# Mutating a nanobody against a tail assembly protein

The nanobody covers a helical surface of its target, a tail assembly protein, where a row of acidic side chains runs beside a hydrophobic patch with basic residues at its edges. Every structure and binding effect described here is inferred by computation, not observed in an experiment.

Target sequence: MSVVVIQSNNIIPIDFGQFELQFQISDDNLVKREEHLNAVMDVGDKAKELKDSESLPLVKEVCQKAFDDLFGPEAFEKVYALSGNSAMETASMLLQALNGVIIEYRKRVEASNDSFTKYLK

Starting nanobody: EVQLVESGGGLVQAGGSLRLSCAASGSFGDNSLTRWYRQAPGKQRELVASITILGITRYVDSVKGRFTISRDNAENTLYLQMNSLKPEDTAVYYCWDFRFGPGIREYWGQGTQVTVSS

Modelled complex:
Amino acid sequence: MSVVVIQSNNIIPIDFGQFELQFQISDDNLVKREEHLNAVMDVGDKAKELKDSESLPLVKEVCQKAFDDLFGPEAFEKVYALSGNSAMETASMLLQALNGVIIEYRKRVEASNDSFTKYLK
Amino acid sequence: EVQLVESGGGLVQAGGSLRLSCAASGSFGDNSLTRWYRQAPGKQRELVASITILGITRYVDSVKGRFTISRDNAENTLYLQMNSLKPEDTAVYYCWDFRFGPGIREYWGQGTQVTVSS
């Protein structure tokens, strides 16, 4: 006789309308999310000191690294195309996705803790 | 709408300590990144420290080992513990919160003055 262990859903889907990207919940990916959020904000601070011809490529590069690292190869290409090839709009969508990921992750952690607390009583 | 209120600034002798607080009117739970910035007279505003919701911290080199950022998500408060203060730390310190409200927005407090006398 075996004991059954129920595995939690470890994927957070992010809906961009025309397509969906997936965030895999793992300790490594949660830390990477934090690091990419900081990188996007850092480039935003730097961009305030630069003209658009200099800042837009930097913003684009940071967004590409974040999307492809967190959501898989070709993720940035899809979002950039959806944005009308706009680095700034792509950055906005990235920030929305990063925020949505952490909000959803925290909801799932809270729900799991509530179930665990029930069994302890 | 989010309001950020800083407190804890003041006049202190070099080598002294201050603890800054930033109370948010809404929950930090929806925000992933909070920061302290400072602006010295005649200078641009600069990043001092940042902390993410998972607790990853970053500091500008000039304050590493002397300043500690922390946040209390239950109390919606951001802190900056400032030890071994130097005259060069004299500035208005601003709390900053990144948040999704109507659109993507950053919010700034009004600032608190820190003056370090030699």

Numbering is sequential along each chain, with no antibody scheme, and mutations are always in the binder. The baseline is the best design so far, and each variant is built from it and compared with it.

## T to H at position 52, F to L at position 100

This variant is predicted to bind far more loosely than the starting design. Binder T52 in CDR2 hydrogen-bonds to target E34, while F100 in CDR3 lies against target L95, Q96 and N99. Histidine may not reproduce the hydroxyl's bond, and leucine offers less surface, but there is no reliable pose to check either idea.

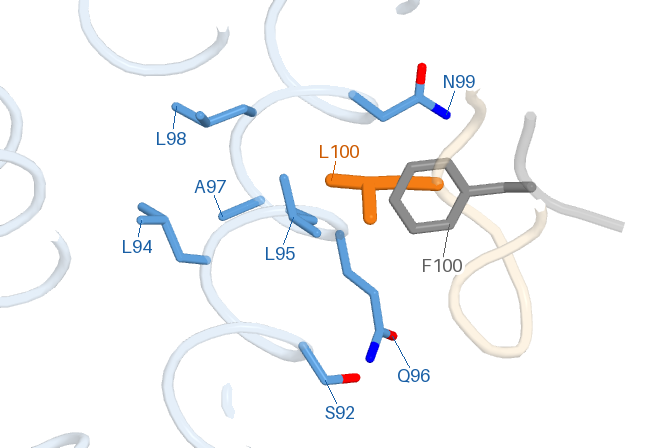
F to L at position 100, overlaid on the earlier pose near target L95, Q96 and N99, with the old side chain gray, the new one orange and target residues blue. Throughout, dashed lines are the polar contacts of just the one model drawn; the description keeps to bonds found in a majority of the models.

## L to K at position 33, I to F at position 56

The prediction flags a large affinity loss. Binder L33 in CDR1 sits against target L37 and M41, and binder I56 touches target E34. The variant cannot be placed with confidence. Putting a charge on hydrophobic surface is a plausible cost, though the bulkier ring could contribute.

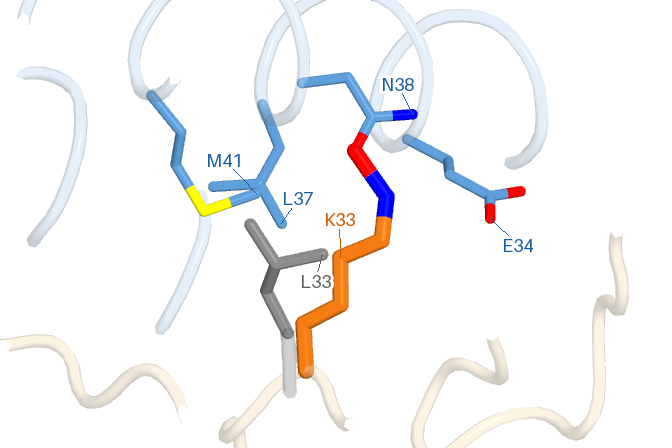
L to K at position 33, with target L37, N38 and M41.

## L to V at position 54, F to V at position 98

The modelled interface is worse than the baseline's. Binder L54 contacts target L30, E34 and I102, and binder F98 spans target M41 and L95. Valine is shorter than either and may leave gaps, although its placement is uncertain.

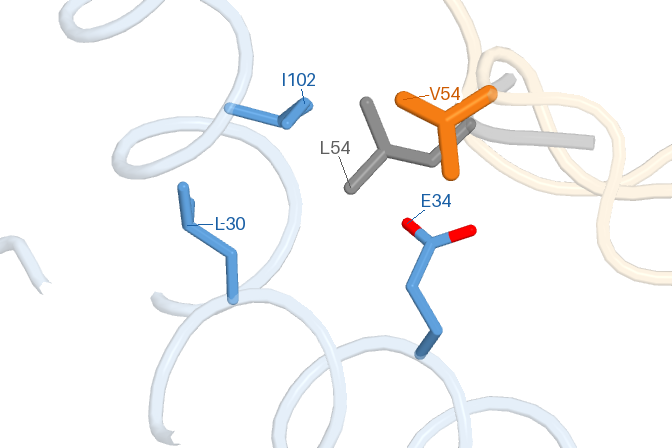
L to V at position 54, overlaid on the earlier pose near target L30, E34 and I102.

## I to L at positions 56 and 104

The computed verdict is stabilizing for binding, and both mutations enter the baseline. Binder L56 keeps target E34 and adds E35. Binder L104 keeps target S92 and L95 but gives up Q96, while binder F100 loses target L95. Moving the side-chain branch outward may improve the fit, but these mixed changes do not clearly explain the gain.

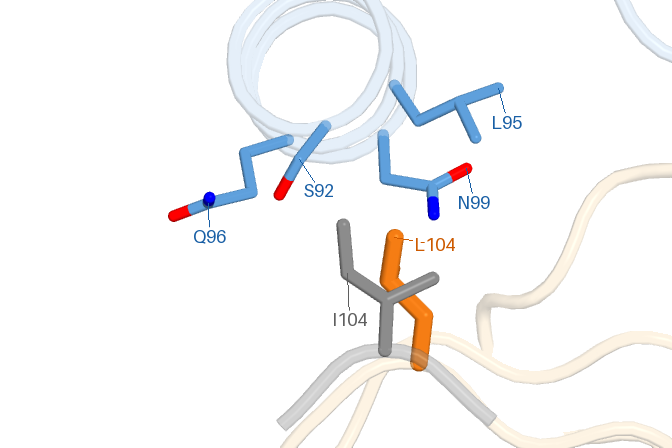
I to L at position 104, with target S92, L95 and Q96.

## D to I at position 30, T to S at position 52

The predicted outcome is a large loss of binding. Binder D30 rests against target I103, whereas I30 only grazes target R106. Serine keeps the hydrogen bond to target E34 but loses threonine's packing there. Either loss could matter, and new contacts from binder R58 to target N38 and binder F100 to target L95 apparently do not compensate.

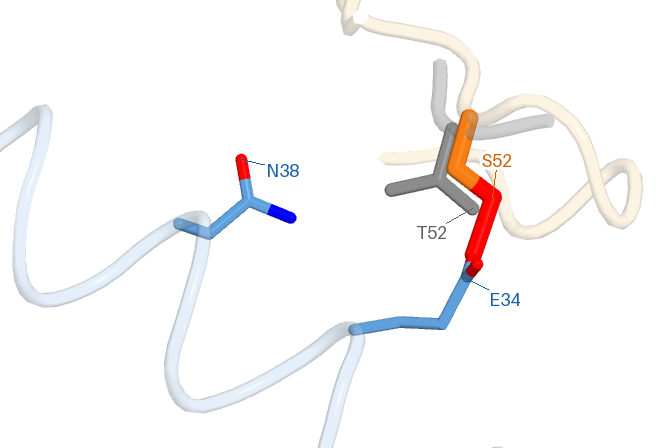
T to S at position 52, with target E34 and N38.

## S to D at position 32, R to N at position 35, R to H at position 58

For predicted binding, this is a long step backward. In the baseline, binder S32 hydrogen-bonds to target R33, binder R35 forms salt bridges with target D42 and D45, and binder R58 also pairs with D42. No dependable pose emerges, but shorter, largely neutral replacements for the arginines would probably leave those acids without partners.

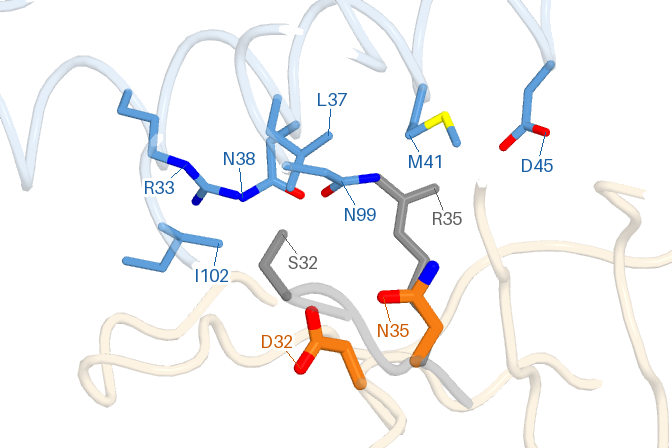
R to N at position 35 and S to D at position 32, overlaid on the earlier pose near target R33, N38 and D45.

## L to I at position 56, L to F at position 104

Binding is expected to be on par with the baseline, which stays unchanged. Binder I56 keeps target E34 and trades E35 for V31. Binder F104 adds target Q96 to S92 and L95, and binder D30 gains a salt bridge with target R106. There seems to be room for a ring at 104, with no net benefit in this pairing.

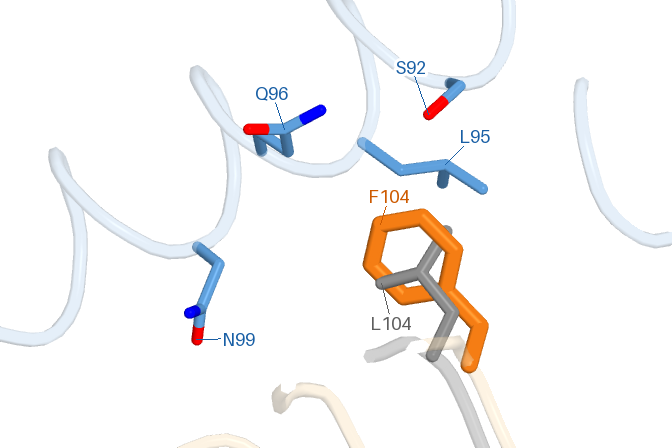
L to F at position 104, with target S92, L95 and Q96.

## F to V at position 98, F to H at position 100

This pair raises a flag for a steep drop in predicted affinity. Binder F98 covers target M41 and L95, and binder F100 meets target Q96 and N99. The new arrangement is unresolved, but a small valine and a more polar histidine plausibly weaken the hydrophobic face of CDR3.

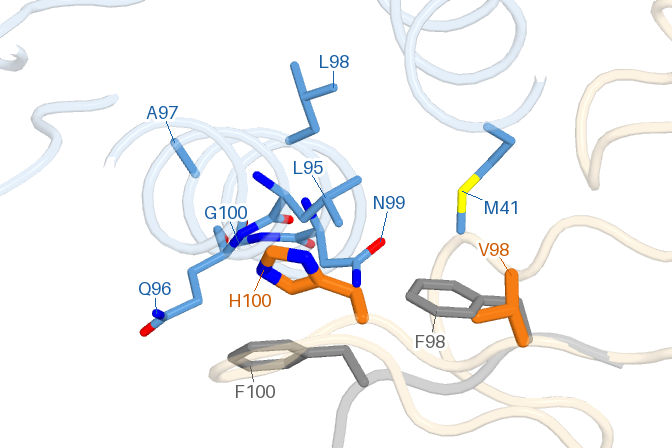
F to V at position 98 and F to H at position 100, overlaid on the earlier pose near target M41, L95 and N99.

## I to L at position 53, L to F at position 54, L to P at position 104

The modelled interface is far worse than the baseline's. Binder I53 and L54 together cover target L30, E34, I102 and R106, while binder L104 covers target S92 and L95. Proline may distort CDR3 just as CDR2 changes shape, but without a trustworthy pose the cause stays open.

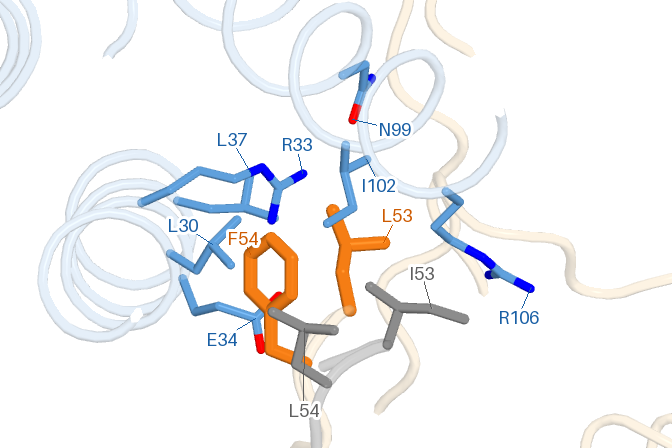
I to L at position 53 and L to F at position 54, overlaid on the earlier pose near target L30, E34, I102 and R106.

## G to Q at position 29, R to H at position 35, T to N at position 52

These mutations are predicted to strongly destabilize binding. Binder G29 has no steady partner, but binder R35 engages target N38, D42 and D45, and binder T52 bonds to target E34. No clear binding mode appears. Histidine lacks arginine's reach and dependable charge, so lost salt bridges are a reasonable suspect.

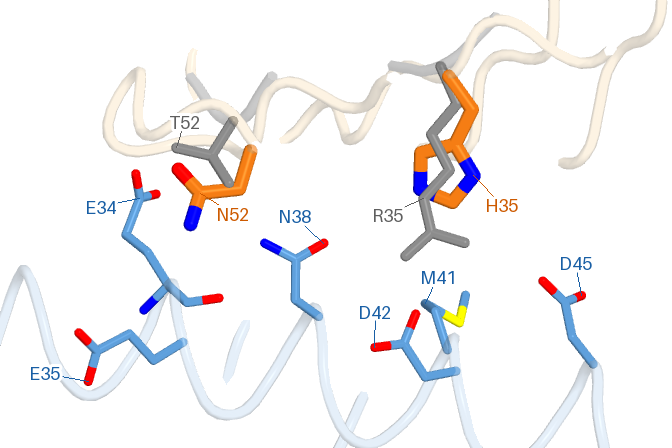
R to H at position 35 and T to N at position 52, overlaid on the earlier pose near target E34, N38, D42 and D45.

## R to K at position 58, R to E at position 105

The expected outcome is a gain in binding, and both mutations carry forward. Binder K58 preserves the salt bridge to target D42 while dropping arginine's packing against target N38. Position 105 has no persistent target contact before or after. The contacts do not account for the improvement.

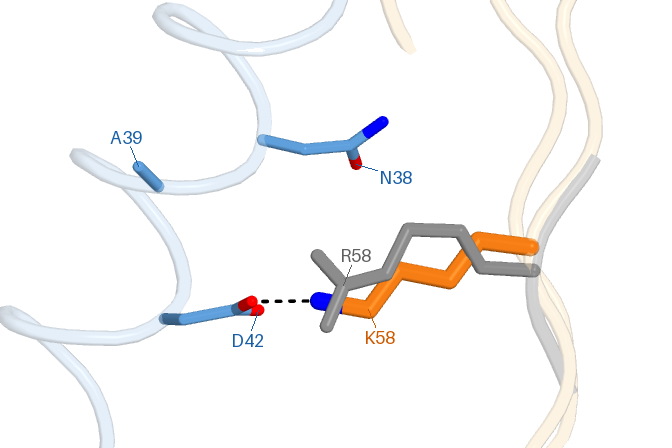
R to K at position 58, with target N38 and D42.

## L to F at position 33, I to V at position 53, L to I at position 104

In terms of modelled binding, this is an improvement, and it becomes the baseline. Binder F33 retains target L37 and M41 and adds N38, suggesting that the ring fills this site more fully. Binder V53 keeps target I102, loses R106 and gains a backbone hydrogen bond to E34. Binder I104 keeps target L95 and exchanges S92 for N99.

Elsewhere, backbone hydrogen bonds link binder D30 to target R106 and binder G101 to target N99, and binder F100 reaches target L37. No single mutation can take the credit.

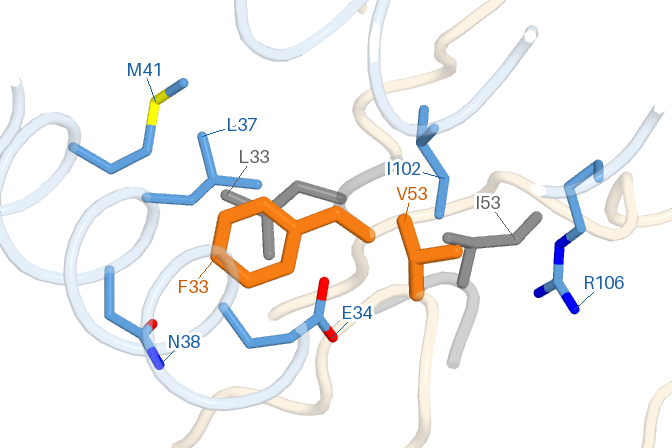
L to F at position 33 and I to V at position 53, with target E34, L37, M41 and I102.

## V to Y at position 53, F to L at position 98

This variant is predicted to bind more tightly than the baseline, so both mutations are kept. Binder Y53 holds the backbone bond to target E34 and extends from target I102 to Y105 and R106, whose ring and flat guanidinium group can suit an aromatic neighbour. Binder L98 touches target M41, as F98 does.

In CDR1, binder N31 gains hydrogen bonds to target R33 and N99, and binder D30 meets target I103. The gains seem to outweigh contacts lost by binder L54, F100 and G101.

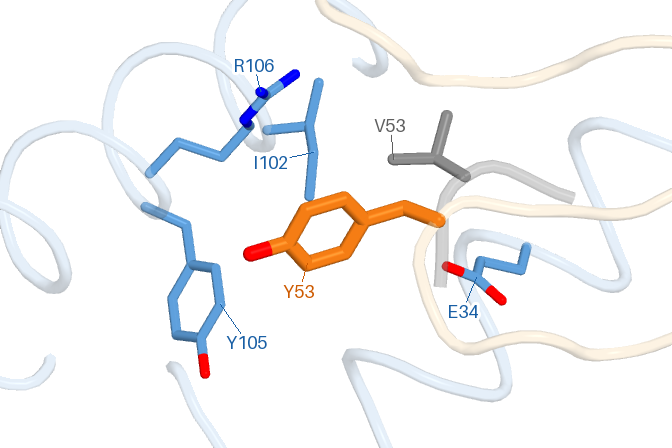
V to Y at position 53, with target E34, I102, Y105 and R106.

## L to I at position 54, L to R at position 98

The prediction warns of a large affinity loss. Binder L54 nestles against target L30, V31 and E34, and binder L98 against target M41. The variant finds no convincing pose. Arginine may be costly to bury beside methionine, and isoleucine's branching may fit poorly at 54.

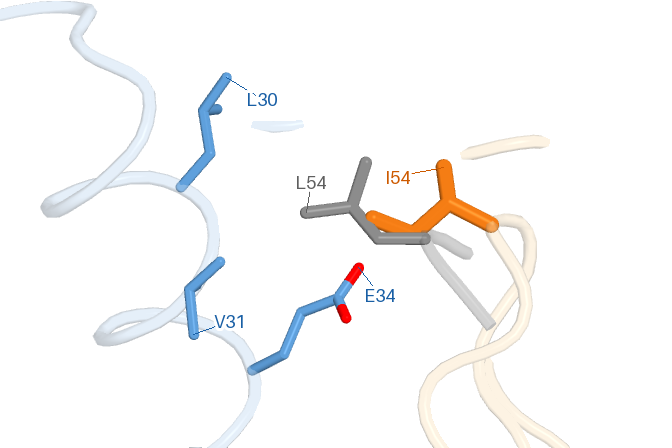
L to I at position 54, overlaid on the earlier pose near target L30, V31 and E34.

## S to I at position 50, Y to E at position 53, W to L at position 96

The computed interface is far poorer than the baseline's. The mutations remove the binder's S50 hydroxyl, which bonds to target N38, its Y53 ring beside target I102, Y105 and R106, and its W96 ring on target M41. Any of these could be responsible, and the new geometry is too uncertain to say which.

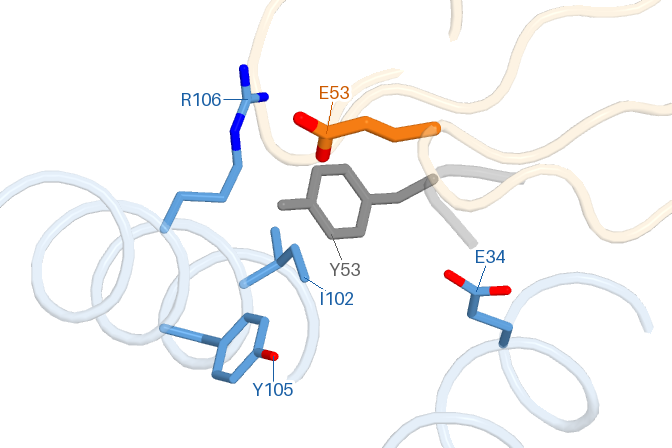
Y to E at position 53, overlaid on the earlier pose near target I102, Y105 and R106.

## L to V at position 54, I to L at position 104

The predicted verdict is strongly destabilizing, and the nanobody adopts a different pose. Position 54 moves from target L30, V31 and E34 to N99, I102, I103 and R106. Position 104 moves from target S92 and L95 to A47, K48 and M88. Since earlier baselines accommodate L104, valine is the likelier cause, though the surrounding sequence differs.

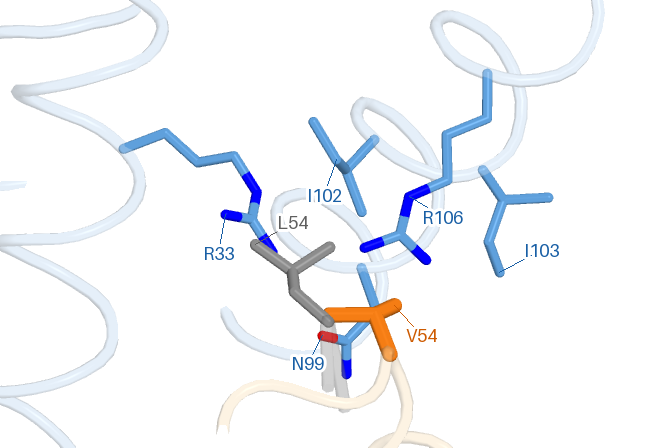
L to V at position 54, with the old binder overlaid on the new pose near target N99, I102, I103 and R106.

## N to V at position 31, L to F at position 54

The modelled result is a large loss of binding. Binder N31 hydrogen-bonds to target R33 and N99, whereas V31 merely brushes target R106. Binder F54 keeps target L30 and E34 but swaps target V31 for Y105. Binder D30 and R35 also lose their hydrogen bonds to target R106 and N38, respectively. Extra hydrophobic bulk seems a poor substitute for this polar network.

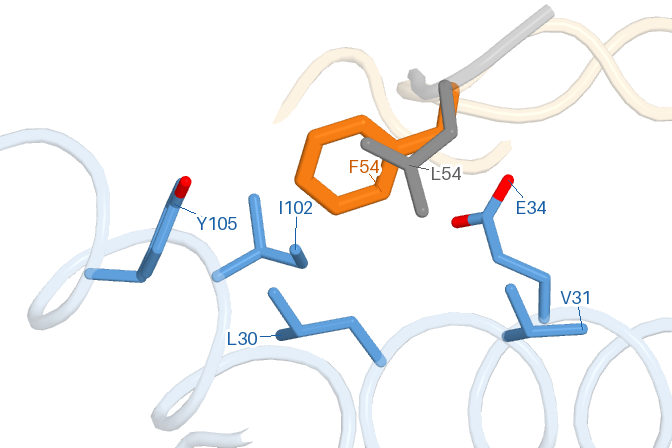
L to F at position 54, with target L30, V31, E34 and Y105.

## G to R at position 29, N to Y at position 31

For expected binding, this is a step backward. Binder G29 skims target R106, while R29 finds no steady partner. Binder Y31 leans on target R106 but gives up asparagine's bonds to target R33 and N99. Binder D30 loses target I103 and R106, and binder Y53 loses target Y105. New contacts from binder F100 and G101 apparently cannot make up the difference.

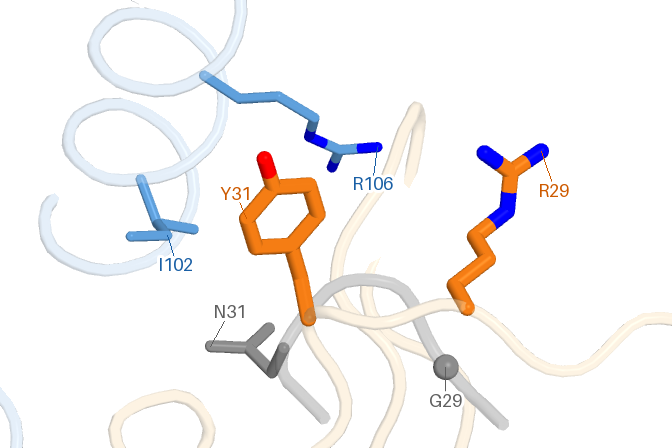
G to R at position 29 and N to Y at position 31, with the old binder overlaid on the new pose near target I102 and R106.

## What this target wants from a binder

The best design is the variant that introduces V to Y at position 53 and F to L at position 98. It also carries F33, L56, K58 and E105, with position 104 back at isoleucine. Its interface is confidently modelled, and its predicted binding is far better than the starting design's.

Final nanobody: EVQLVESGGGLVQAGGSLRLSCAASGSFGDNSFTRWYRQAPGKQRELVASITYLGLTKYVDSVKGRFTISRDNAENTLYLQMNSLKPEDTAVYYCWDLRFGPGIEEYWGQGTQVTVSS

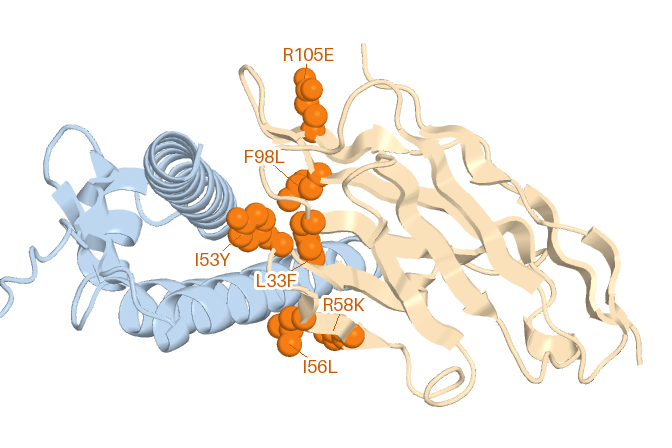
The final complex, with the target pale blue, the binder pale orange and side chains that differ from the start as orange spheres.

The predictions favor hydrophobic cover for target L37, M41 and L95, supplied by binder F33, W96, L98, F100 and I104. Position 104 accepts isoleucine, leucine or phenylalanine in suitable backgrounds. In CDR2, they favor tyrosine at 53 against target I102, Y105 and R106, and leucine at 54 against target L30, V31 and E34.

Around that core, they favor matched charges: binder R35 and K58 facing target D42, R35 also facing target D45, and binder E106 facing target K48. Hydrogen bonds complete the fit, from binder N31 to target R33 and N99, and from binder Y37, S50 and T52 to target D45, N38 and E34, respectively.

The changes to avoid are replacing binder N31, R35, T52 or L54, putting charge at 33, 53 or 98, and shrinking 98 to valine or replacing F100. Each appears only alongside other mutations, so these are patterns in the predictions and not isolated effects.